The binder covers a surface of a bacterial GNAT-family acetyltransferase where an exposed β-strand edge runs between helices. The strand offers backbone hydrogen bonds and nonpolar side chains, and it leads into an acidic loop.

Target sequence: MVGELLHEIMRVIDVPAFDFDHDSTAKRLSAFIDDGIYDGFVAFDDAKAIGFATVYQSHSLYGNGAYGTIPELFVRPSHRSRGIGKQLLAALAGNAAGRGWTMLEVTTPPLPSFDRTLSFYERSGFEITGGRKLKLKL

Starting design, a 90-residue minibinder: SLSGLNPLFNDLELLREALELVKEAKRRGMKAGDVYRAKNVRVYSQGGTVYVKTKRPIIVFPSRDDDSYDEILRRAIRVFRELIRELERR

In silico complex, binder last:
Amino acid sequence: MVGELLHEIMRVIDVPAFDFDHDSTAKRLSAFIDDGIYDGFVAFDDAKAIGFATVYQSHSLYGNGAYGTIPELFVRPSHRSRGIGKQLLAALAGNAAGRGWTMLEVTTPPLPSFDRTLSFYERSGFEITGGRKLKLKL
Amino acid sequence: SLSGLNPLFNDLELLREALELVKEAKRRGMKAGDVYRAKNVRVYSQGGTVYVKTKRPIIVFPSRDDDSYDEILRRAIRVFRELIRELERR
């Protein structure tokens, strides 16, 4: 089920340079959770997992020193517009408070394919900070 | 089935503890704002949603329209029973 959600995300992104192996990704997720690197969140509708999110701690020399970064927040298309994303985000915020974080950070997947995702975050109180994320392949 | 969730739900004792706490919350008639605690698990409500917090993961059980907490907790019990059954088959 979580692997199915990850597959669905990868189909929408469709980035050729991304390799996605279901088994290795699931093992990595489990290790991140077990090692305390990630906190995980799963939403259920009956016996069906319909959404998940993750968060990890990021650090800054400025401000509060530690904050949360959300690499994944996903709701199955069949269950969108029912407030599930908002409920996942409420769990993320409550967990962040328990960790002493006063900020959550997210980067949307590439636009315009994810414009609705950006709108969801803005309605939820996130502000665009303007910077662009650059990557160097090594 | 729930078998694809094993990376997130691989601690049988934790799942059993969560199941018993959810059952207690249901038996006691959970209301908005209630918090139930066990050694490694919390069950709490916020905005009509039931949350089950373990050391990992945090689990969200949304309301369907005008569900009571009793109905949400009944569904949560089924989820935990299924997760336990899947793990025991390994």
């Amino acid at each position: 089920m979580v692997g199915e959600l990850l597959h669905e995300i990868m189909r929408v992104i469709d980035v050729p340079a991304f390799d996605f192996d279901h088994d290795s990704t699931a093992k990595r997720l489990s290790a991140f959770i077990d090692d305390g690197i990630y906190d995980g969140f799963v939403a259920f509708d009956d016996a069906k997992a319909i959404g998940f999110a993750t968060v990890y701690q990021s650090h800054s020399l400025y401000g509060n020193g530690a904050y949360g970064t959300i690499p994944e927040l996903f709701v199955r298309p069949s269950h969108r517009s029912r407030g599930i994303g908002k409920q996942l985000l409420a769990a993320l915020a409550g967990n962040a408070a328990g960790r002493g974080w006063t900020m959550l950070e997210v980067t949307t997947p590439p636009l315009p394919s994810f414009d609705r995702t950006l709108s969801f975050y803005e309605r939820s109180g996130f502000e665009i900070t303007g910077g662009r994320k650059l990557k160097l392949k090594l | 089935s729930l078998s694809g969730l094993n990376p997130l739900f691989n601690d049988l004792e934790l799942l059993r503890e969560a199941l018993e706490l959810v059952k207690e919350a249901k038996r006691r008639g959970m209301k908005a704002g209630d918090v139930y605690r066990a050694k490694n698990v919390r069950v709490y409500s916020q905005g009509g949603t039931v949350y089950v917090k373990t050391k990992r993961p945090i689990i969200v059980f949304p309301s369907r329209d005008d569900d009571s907490y009793d109905e949400i907790l009944r569904r949560a019990i089924r989820v935990f029973r299924e997760l336990i059954r899947e793990l025991e088959r390994r």

All structures and binding effects described here are inferred by computation, not observed in experiments.

In the starting model, Ile58 and Val60 of the binder's fourth strand pair with the backbone of target Gly40, Val42 and Phe44. Binder Leu5, Phe9, Ile59, Phe61 and Val79 gather around target Phe44, while binder Arg64 and Arg78 meet the acidic loop. Every substitution below is in the binder, and each variant is built from and compared with the template, the best design up to that point.

## Variant 1: positions 5 and 9

The p.Leu5Val + p.Phe9Asn variant is predicted to bind less avidly than the template. Leu5, in the binder's first helix, lies against target Met1, Val2 and Phe44, and Phe9, in the following loop, against target Val42 and Phe44. Neither replacement keeps a steady contact, and the binder moves. Lost nonpolar cover is a plausible cause, though the two effects cannot be separated.

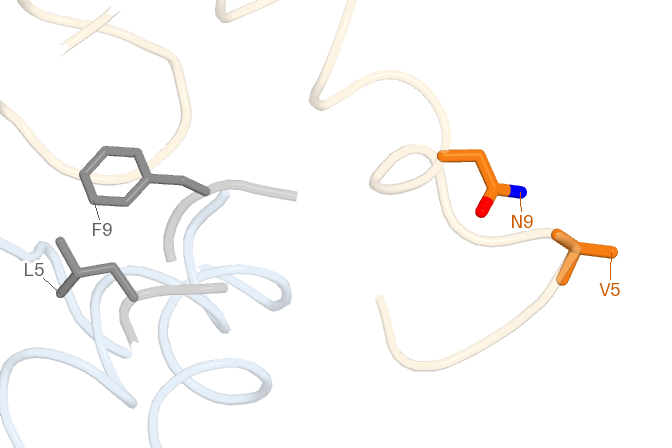
p.Leu5Val + p.Phe9Asn, with the old binder laid onto the new pose, old side chains gray and new ones orange; target residues, blue in the close-ups, are too distant to appear here. The close-ups each come from a single predicted structure, whose polar contacts are dashed; only those that persist from model to model count as bonds in the text.

## Variant 2: positions 61 and 64

The p.Phe61Met + p.Arg64Pro variant is expected to bind far worse. In the template, binder Phe61 touches target Phe44, and binder Arg64 forms salt bridges with target Asp45 and Asp46. The variant cannot be placed reliably on the target. It gives up an aromatic ring and a charge, and proline also restricts the loop backbone; any of these could contribute.

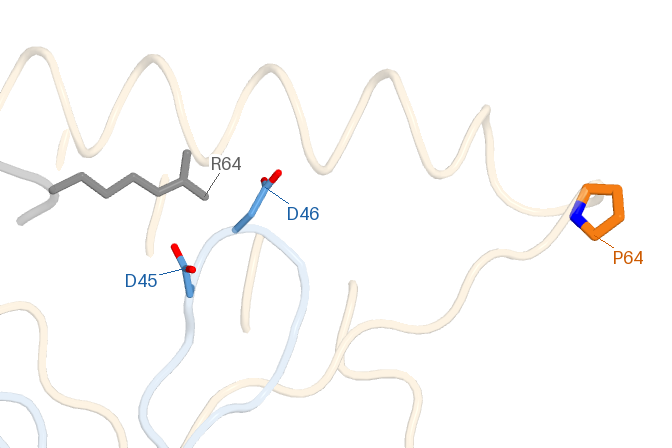
p.Arg64Pro laid onto the template's pose, beside target Asp45 and Asp46.

## Variant 3: positions 49 and 56

For p.Thr49Ser + p.Arg56Lys, the predicted consequence for complex formation is little or none. Serine retains the hydroxyl through which the binder's third strand hydrogen-bonds to target Gln87. In the binder's loop, Arg56 only grazes target Ile33 and Asp34, whereas Lys56 forms a salt bridge with Asp34. Exposed ion pairs compete with water, which may explain the lack of gain. The template stays.

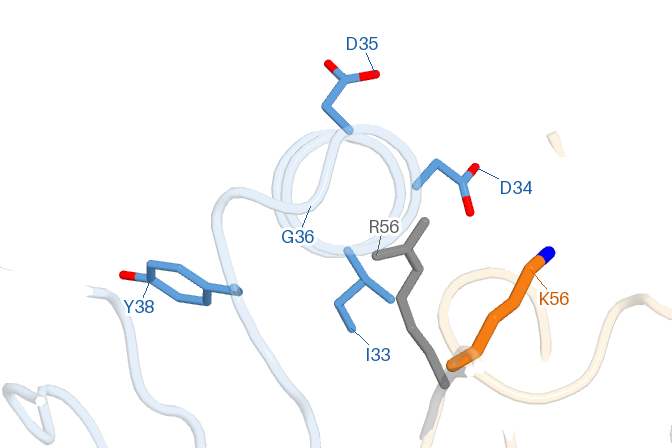
p.Arg56Lys near target Ile33, Asp34 and Asp35.

## Variant 4: positions 56 and 57

With p.Arg56Tyr + p.Pro57Asp, predicted binding goes down. Binder Tyr56 remains at the fringe of the interface, and Asp57 touches target Gly40 as proline does. The binder repositions, however, and its Leu5 and Leu8 leave target Val2. Exchanging a positive charge for a negative one near target Asp34 may be unfavorable, but the local contacts give no clear explanation.

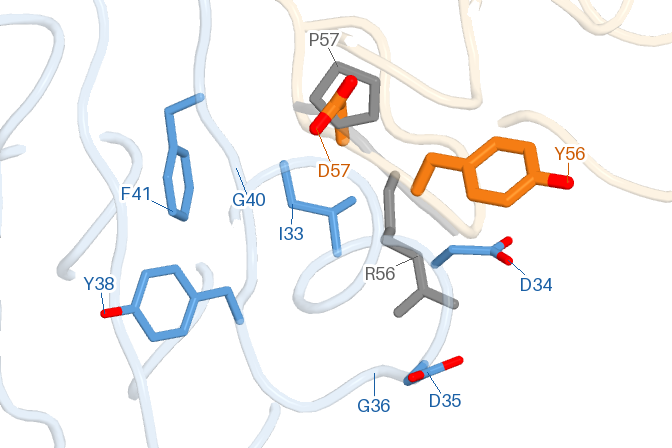
p.Arg56Tyr + p.Pro57Asp with target Ile33, Asp34, Gly40 and Phe41.

## Variant 5: positions 5 and 79

The substitutions p.Leu5Ile + p.Val79Tyr sharply lower the predicted affinity. Binder Leu5 and Val79, the latter in the third helix, both rest against target Phe44 in the template, and the variant yields no dependable complex. Isoleucine branches closer to the backbone than leucine, and tyrosine is much larger than valine, so either might fit poorly.

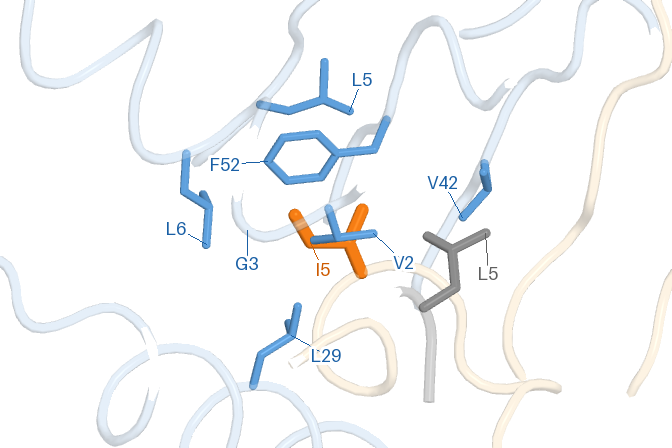
p.Leu5Ile laid onto the template's pose, near target Val2, Leu29, Val42 and Phe52.

## Variant 6: position 75

The p.Arg75Thr variant is predicted to bind about as well as the template. Arg75, in the binder's third helix, only brushes target Asp46, and threonine settles against the same residue. The charge here appears dispensable, and the substitution is not retained.

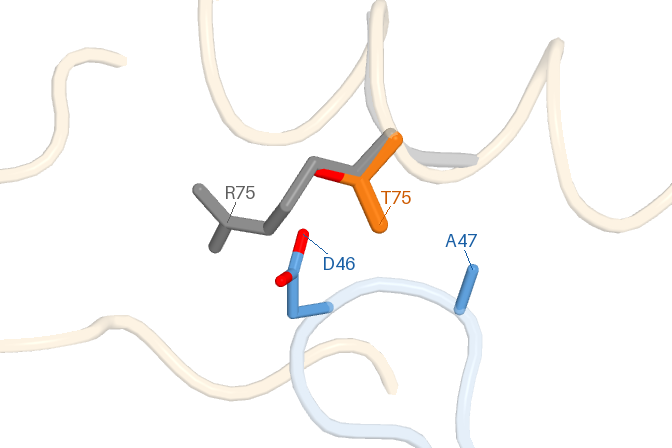
p.Arg75Thr beside target Asp46 and Ala47.

## Variant 7: position 79

The p.Val79Arg variant is expected to bind much worse. Arginine keeps valine's contact with target Phe44, reaches target Ala47 and hydrogen-bonds to its backbone. Yet the binder shifts, and its first helix loses contacts with target Val2 and Ser30. A long, charged side chain seems hard to accommodate here, even though it adds local interactions.

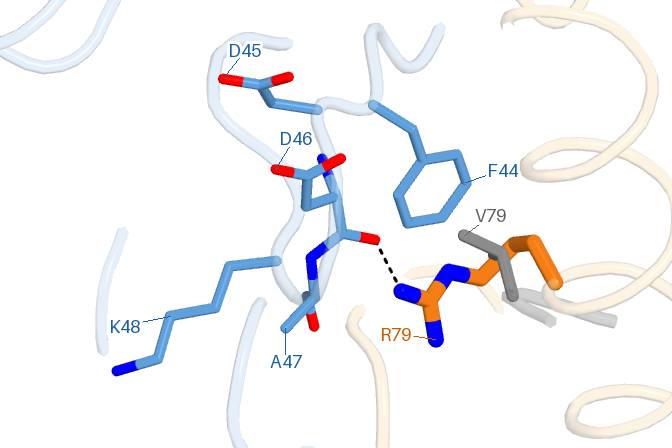
p.Val79Arg with target Phe44, Asp46 and Ala47.

## Variant 8: positions 46 and 62

For p.Gln46Trp + p.Pro62Tyr, the models show no real difference in complex formation. Trp46, in the binder's second strand, rests on target Ala90, which glutamine scarcely reaches. Binder Tyr62 keeps proline's contacts with target Ile84 and Gln87, adding hydrogen bonds to the backbone of target Phe44 and Arg82. Binder Arg64 meanwhile loses its salt bridge to target Asp46. Gains and losses may cancel, and the template stands.

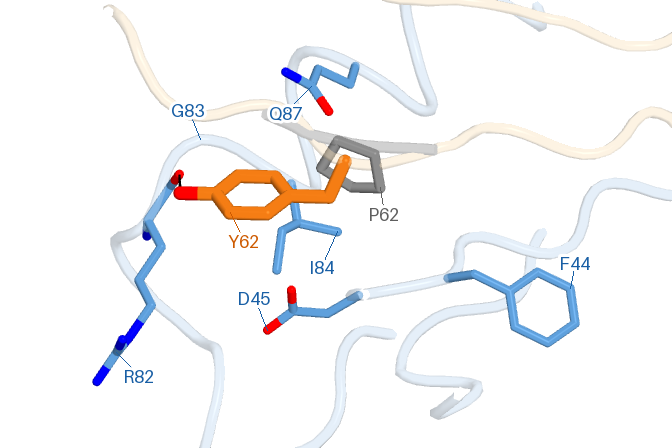
p.Pro62Tyr among target Phe44, Asp45, Arg82, Ile84 and Gln87.

## Variant 9: positions 64 and 75

With p.Arg64Ser + p.Arg75Lys, predicted binding stays put. Serine abandons the salt bridges to target Asp45 and Asp46, while binder Lys75 remains as peripheral as arginine. The bridges therefore seem to contribute little, suggesting that the lost charge alone does not account for variant 2. Neither substitution is kept.

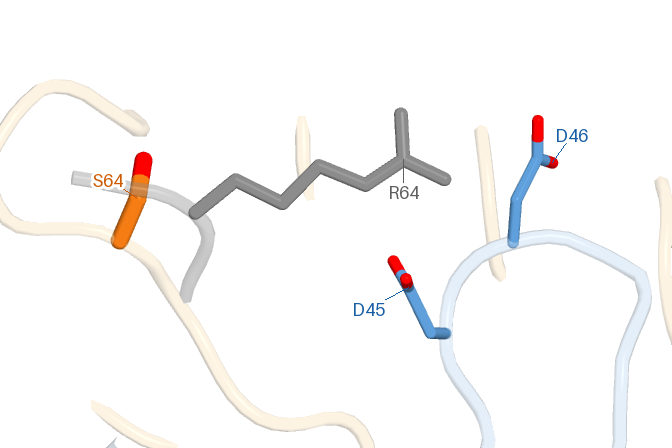
p.Arg64Ser opposite target Asp45 and Asp46.

## Variant 10: position 60

The substitution p.Val60Phe leaves the predicted affinity essentially unchanged. Phenylalanine preserves the backbone pairing with target Val42 and Phe44 and extends beyond target Ala43 to Gln87 and Leu88. Binder Pro62 loses its own contact with Gln87. There is evidently room for a ring but no net benefit, so valine stays.

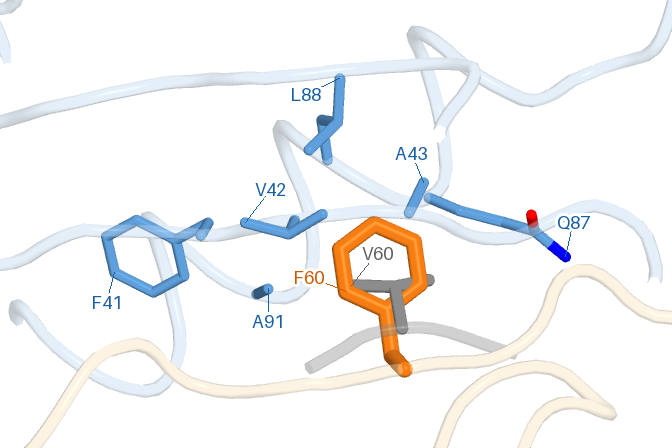
p.Val60Phe with target Val42, Ala43, Gln87 and Leu88.

## Variant 11: position 8

The p.Leu8Gln variant is predicted to bind less avidly than the template. Leu8, in the binder's first helix, lies against target Val2 and Leu29. Glutamine makes no lasting contact, and the binder moves. Because this substitution stands alone, it supports a need for a nonpolar side chain here.

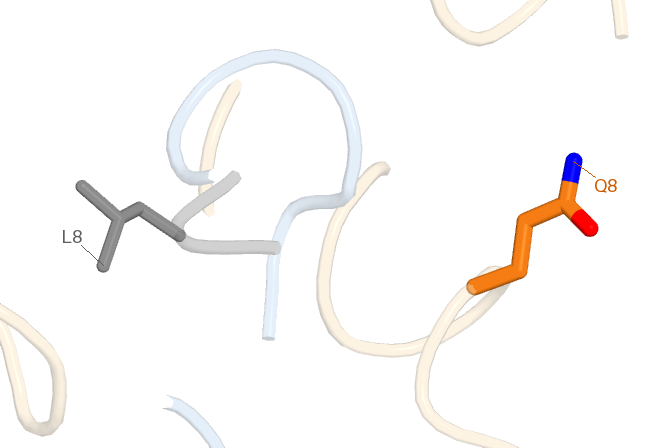
p.Leu8Gln, with the old binder laid onto the new pose and no target residue near enough to draw.

## Variant 12: positions 59 and 79

The p.Ile59Tyr + p.Val79Thr variant is expected to bind better. Tyr59, in the binder's pairing strand, keeps isoleucine's contact with target Phe44. Binder Thr79 also keeps Phe44, while touching target Ala47 and hydrogen-bonding to its backbone. Arginine reaches the same partners in variant 7, but threonine does so at about the size of valine, which may suit the space. The credit cannot be divided, and both substitutions enter the template.

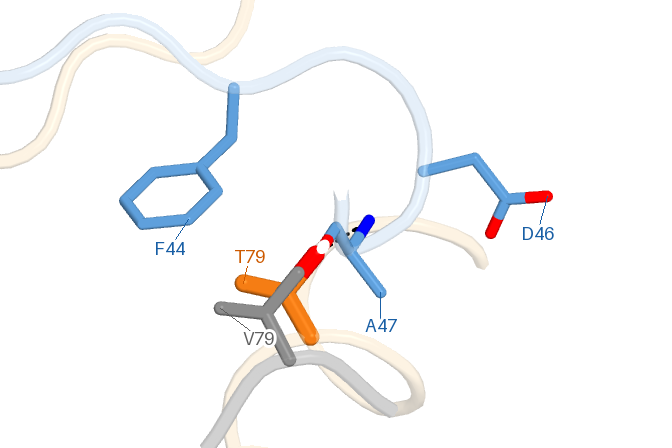
p.Val79Thr with target Phe44, Asp46 and Ala47.

## Variant 13: position 4

For p.Gly4Phe, the predicted consequence for complex formation is a gain. Gly4, in the binder's first helix, has no side chain and no steady contact. Phenylalanine nestles among target Thr25, Ala26, Leu29 and Phe52, and as the binder adjusts, its Leu2 reaches target Ala49, Ile50 and Phe74. Burying a ring in this largely nonpolar patch is the likely benefit. This variant becomes the template.

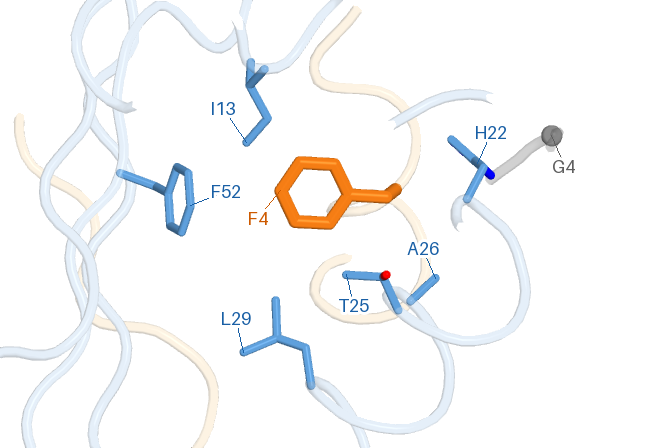
p.Gly4Phe, with the old binder laid onto the new pose, among target Thr25, Ala26, Leu29 and Phe52.

## Variant 14: position 61

With p.Phe61Ile, predicted binding holds roughly level. Isoleucine loses the ring's contact with target Phe44 and only skims target Gln87, while binder Pro62 comes to touch Phe44. Other binder residues may cover Phe44 well enough to make this ring optional. The template keeps phenylalanine.

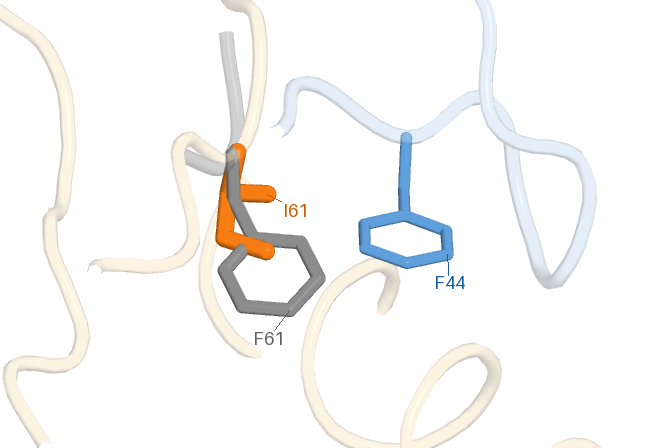
p.Phe61Ile beside target Phe44.

## Variant 15: positions 5 and 59

The substitutions p.Leu5Tyr + p.Tyr59Lys greatly lower the predicted affinity. In the current template, binder Leu5 sits against target Val42 and Phe52, and binder Tyr59 against target Phe44. No trustworthy arrangement emerges for the variant. Crowding at position 5 and a charge beside Phe44 are both possible causes.

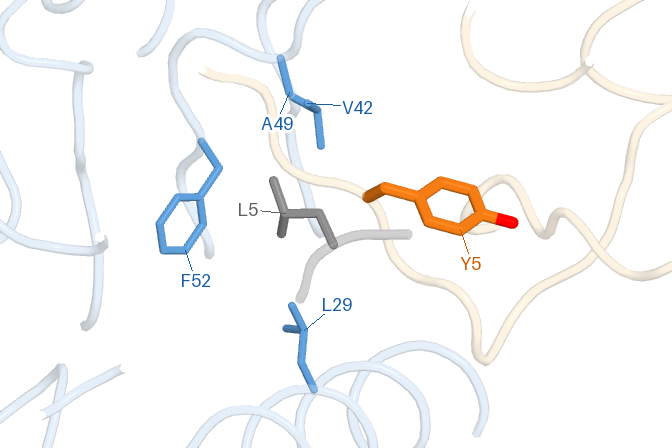
p.Leu5Tyr laid onto the template's pose, among target Leu29, Val42, Ala49 and Phe52.

## Variant 16: positions 9 and 60

The p.Phe9Thr + p.Val60Ala variant is predicted to bind far less avidly than the template. Binder Phe9 covers target Val42 and Phe44, and binder Val60 touches target Val42 and Ala43 from the paired strand. With both shortened, the complex cannot be modelled with confidence. Alanine can still make backbone hydrogen bonds, so lost side-chain packing or its weaker preference for strands may contribute, alongside removal of the ring.

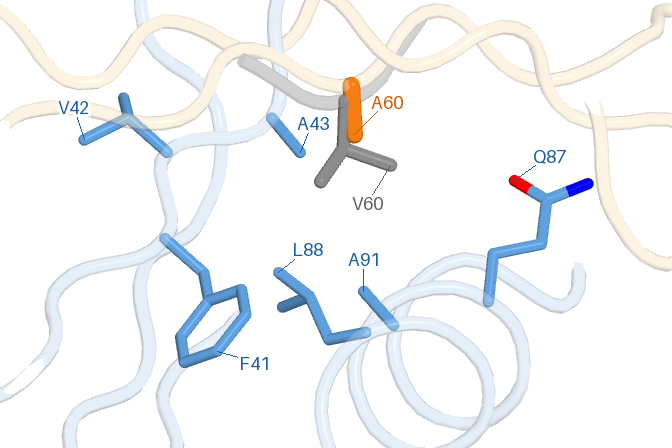
p.Val60Ala laid onto the template's pose, near target Phe41, Val42 and Ala43.

## Variant 17: position 61

The p.Phe61Trp variant is expected to bind about equally well. Tryptophan meets target Phe44 as phenylalanine does. Binder Ser63 gains a hydrogen bond to target Gln87 as binder Thr49 loses its own. Together with variant 14, this suggests that the position accepts nonpolar residues of quite different sizes. The template is unchanged.

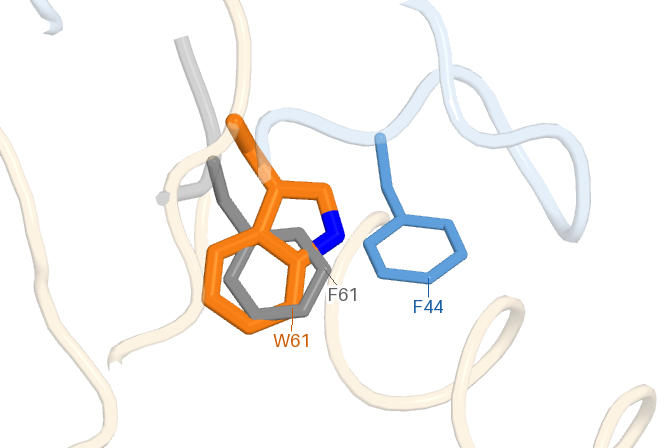
p.Phe61Trp beside target Phe44.

## Variant 18: positions 57 and 58

For p.Pro57Ala + p.Ile58Thr, the models indicate a gain in complex formation. At the start of the binder's pairing strand, Ala57 gives up proline's contact with target Val42 and only grazes target Gly40. Thr58 preserves the backbone pairing and the contact with target Phe41, but not that with target Asn95. Binder Leu8 now reaches target Gly40 and Val42. Smaller side chains may let the first helix settle closer, although neither substitution is tested alone. Both pass into the template.

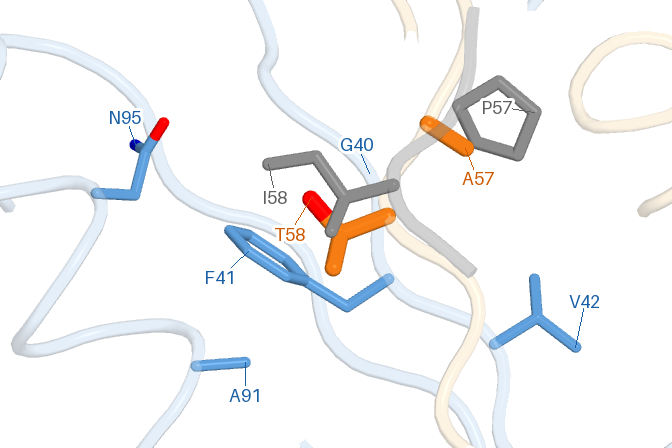
p.Pro57Ala + p.Ile58Thr with target Gly40, Phe41, Val42 and Asn95.

## Variant 19: positions 59 and 63

With p.Tyr59Arg + p.Ser63Ala, predicted binding goes down steeply, and no credible complex is found. In the template, binder Tyr59 lies against target Phe44, whereas Ser63, in a binder loop, hardly reaches target Gln87. Position 59 is thus the likelier cause. As in variant 15, a positive charge replaces its ring, but in both cases a second substitution prevents a firm assignment.

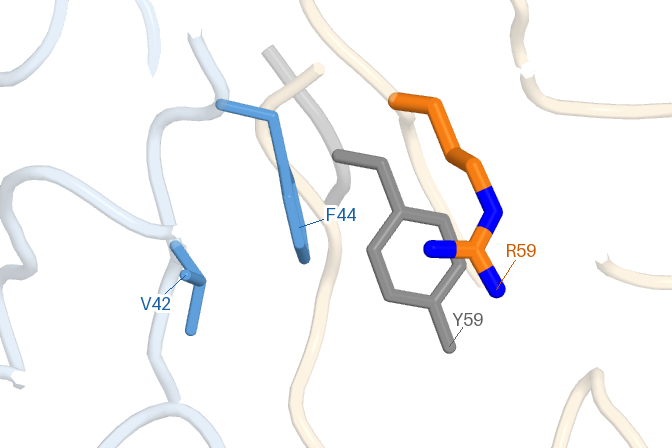
p.Tyr59Arg laid onto the template's pose, near target Val42 and Phe44.

## The resulting design

The best design overall is variant 18, which carries p.Gly4Phe + p.Pro57Ala + p.Ile58Thr + p.Ile59Tyr + p.Val79Thr. It is predicted to bind far better than the starting design, and its interface is modelled with confidence.

Final sequence: SLSFLNPLFNDLELLREALELVKEAKRRGMKAGDVYRAKNVRVYSQGGTVYVKTKRATYVFPSRDDDSYDEILRRAIRTFRELIRELERR

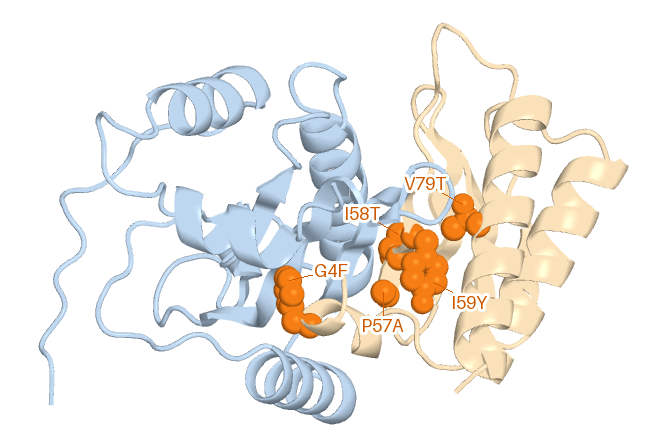
The whole final complex, with the target pale blue, the binder pale orange and side chains that differ from the start as orange spheres.

## What the target wants from a binder

The predictions favor a strand that pairs with target Gly40, Val42 and Phe44 through binder positions 58 and 60, supported by nonpolar packing. Threonine serves at 58, with alanine before it, and either valine or phenylalanine at 60. The first helix does best with an aromatic ring at 4, which in the final model meets target Phe20, Thr25, Ala26 and Phe52, and with leucine at 8, against target Leu29, Ile33 and Val42. Binder Leu5 and Phe9 also appear worth preserving, although they are changed only in combination with other positions.

Around target Phe44, the models favor tyrosine at binder position 59 together with a compact threonine at 79, which hydrogen-bonds to the backbone of target Ala47. Position 61 accepts various nonpolar side chains. Peripheral salt bridges to target Asp34, Asp45 and Asp46 appear to matter little, and extra bulk at binder positions 46, 60 and 62 brings no predicted advantage.

The clearest things to avoid are a polar replacement for binder Leu8 and arginine at 79. With less certainty, the predictions also disfavor a positive charge at 59, tyrosine at 79, proline at 64, aspartate at 57, and shrinking the nonpolar side chains that cover the target's strand.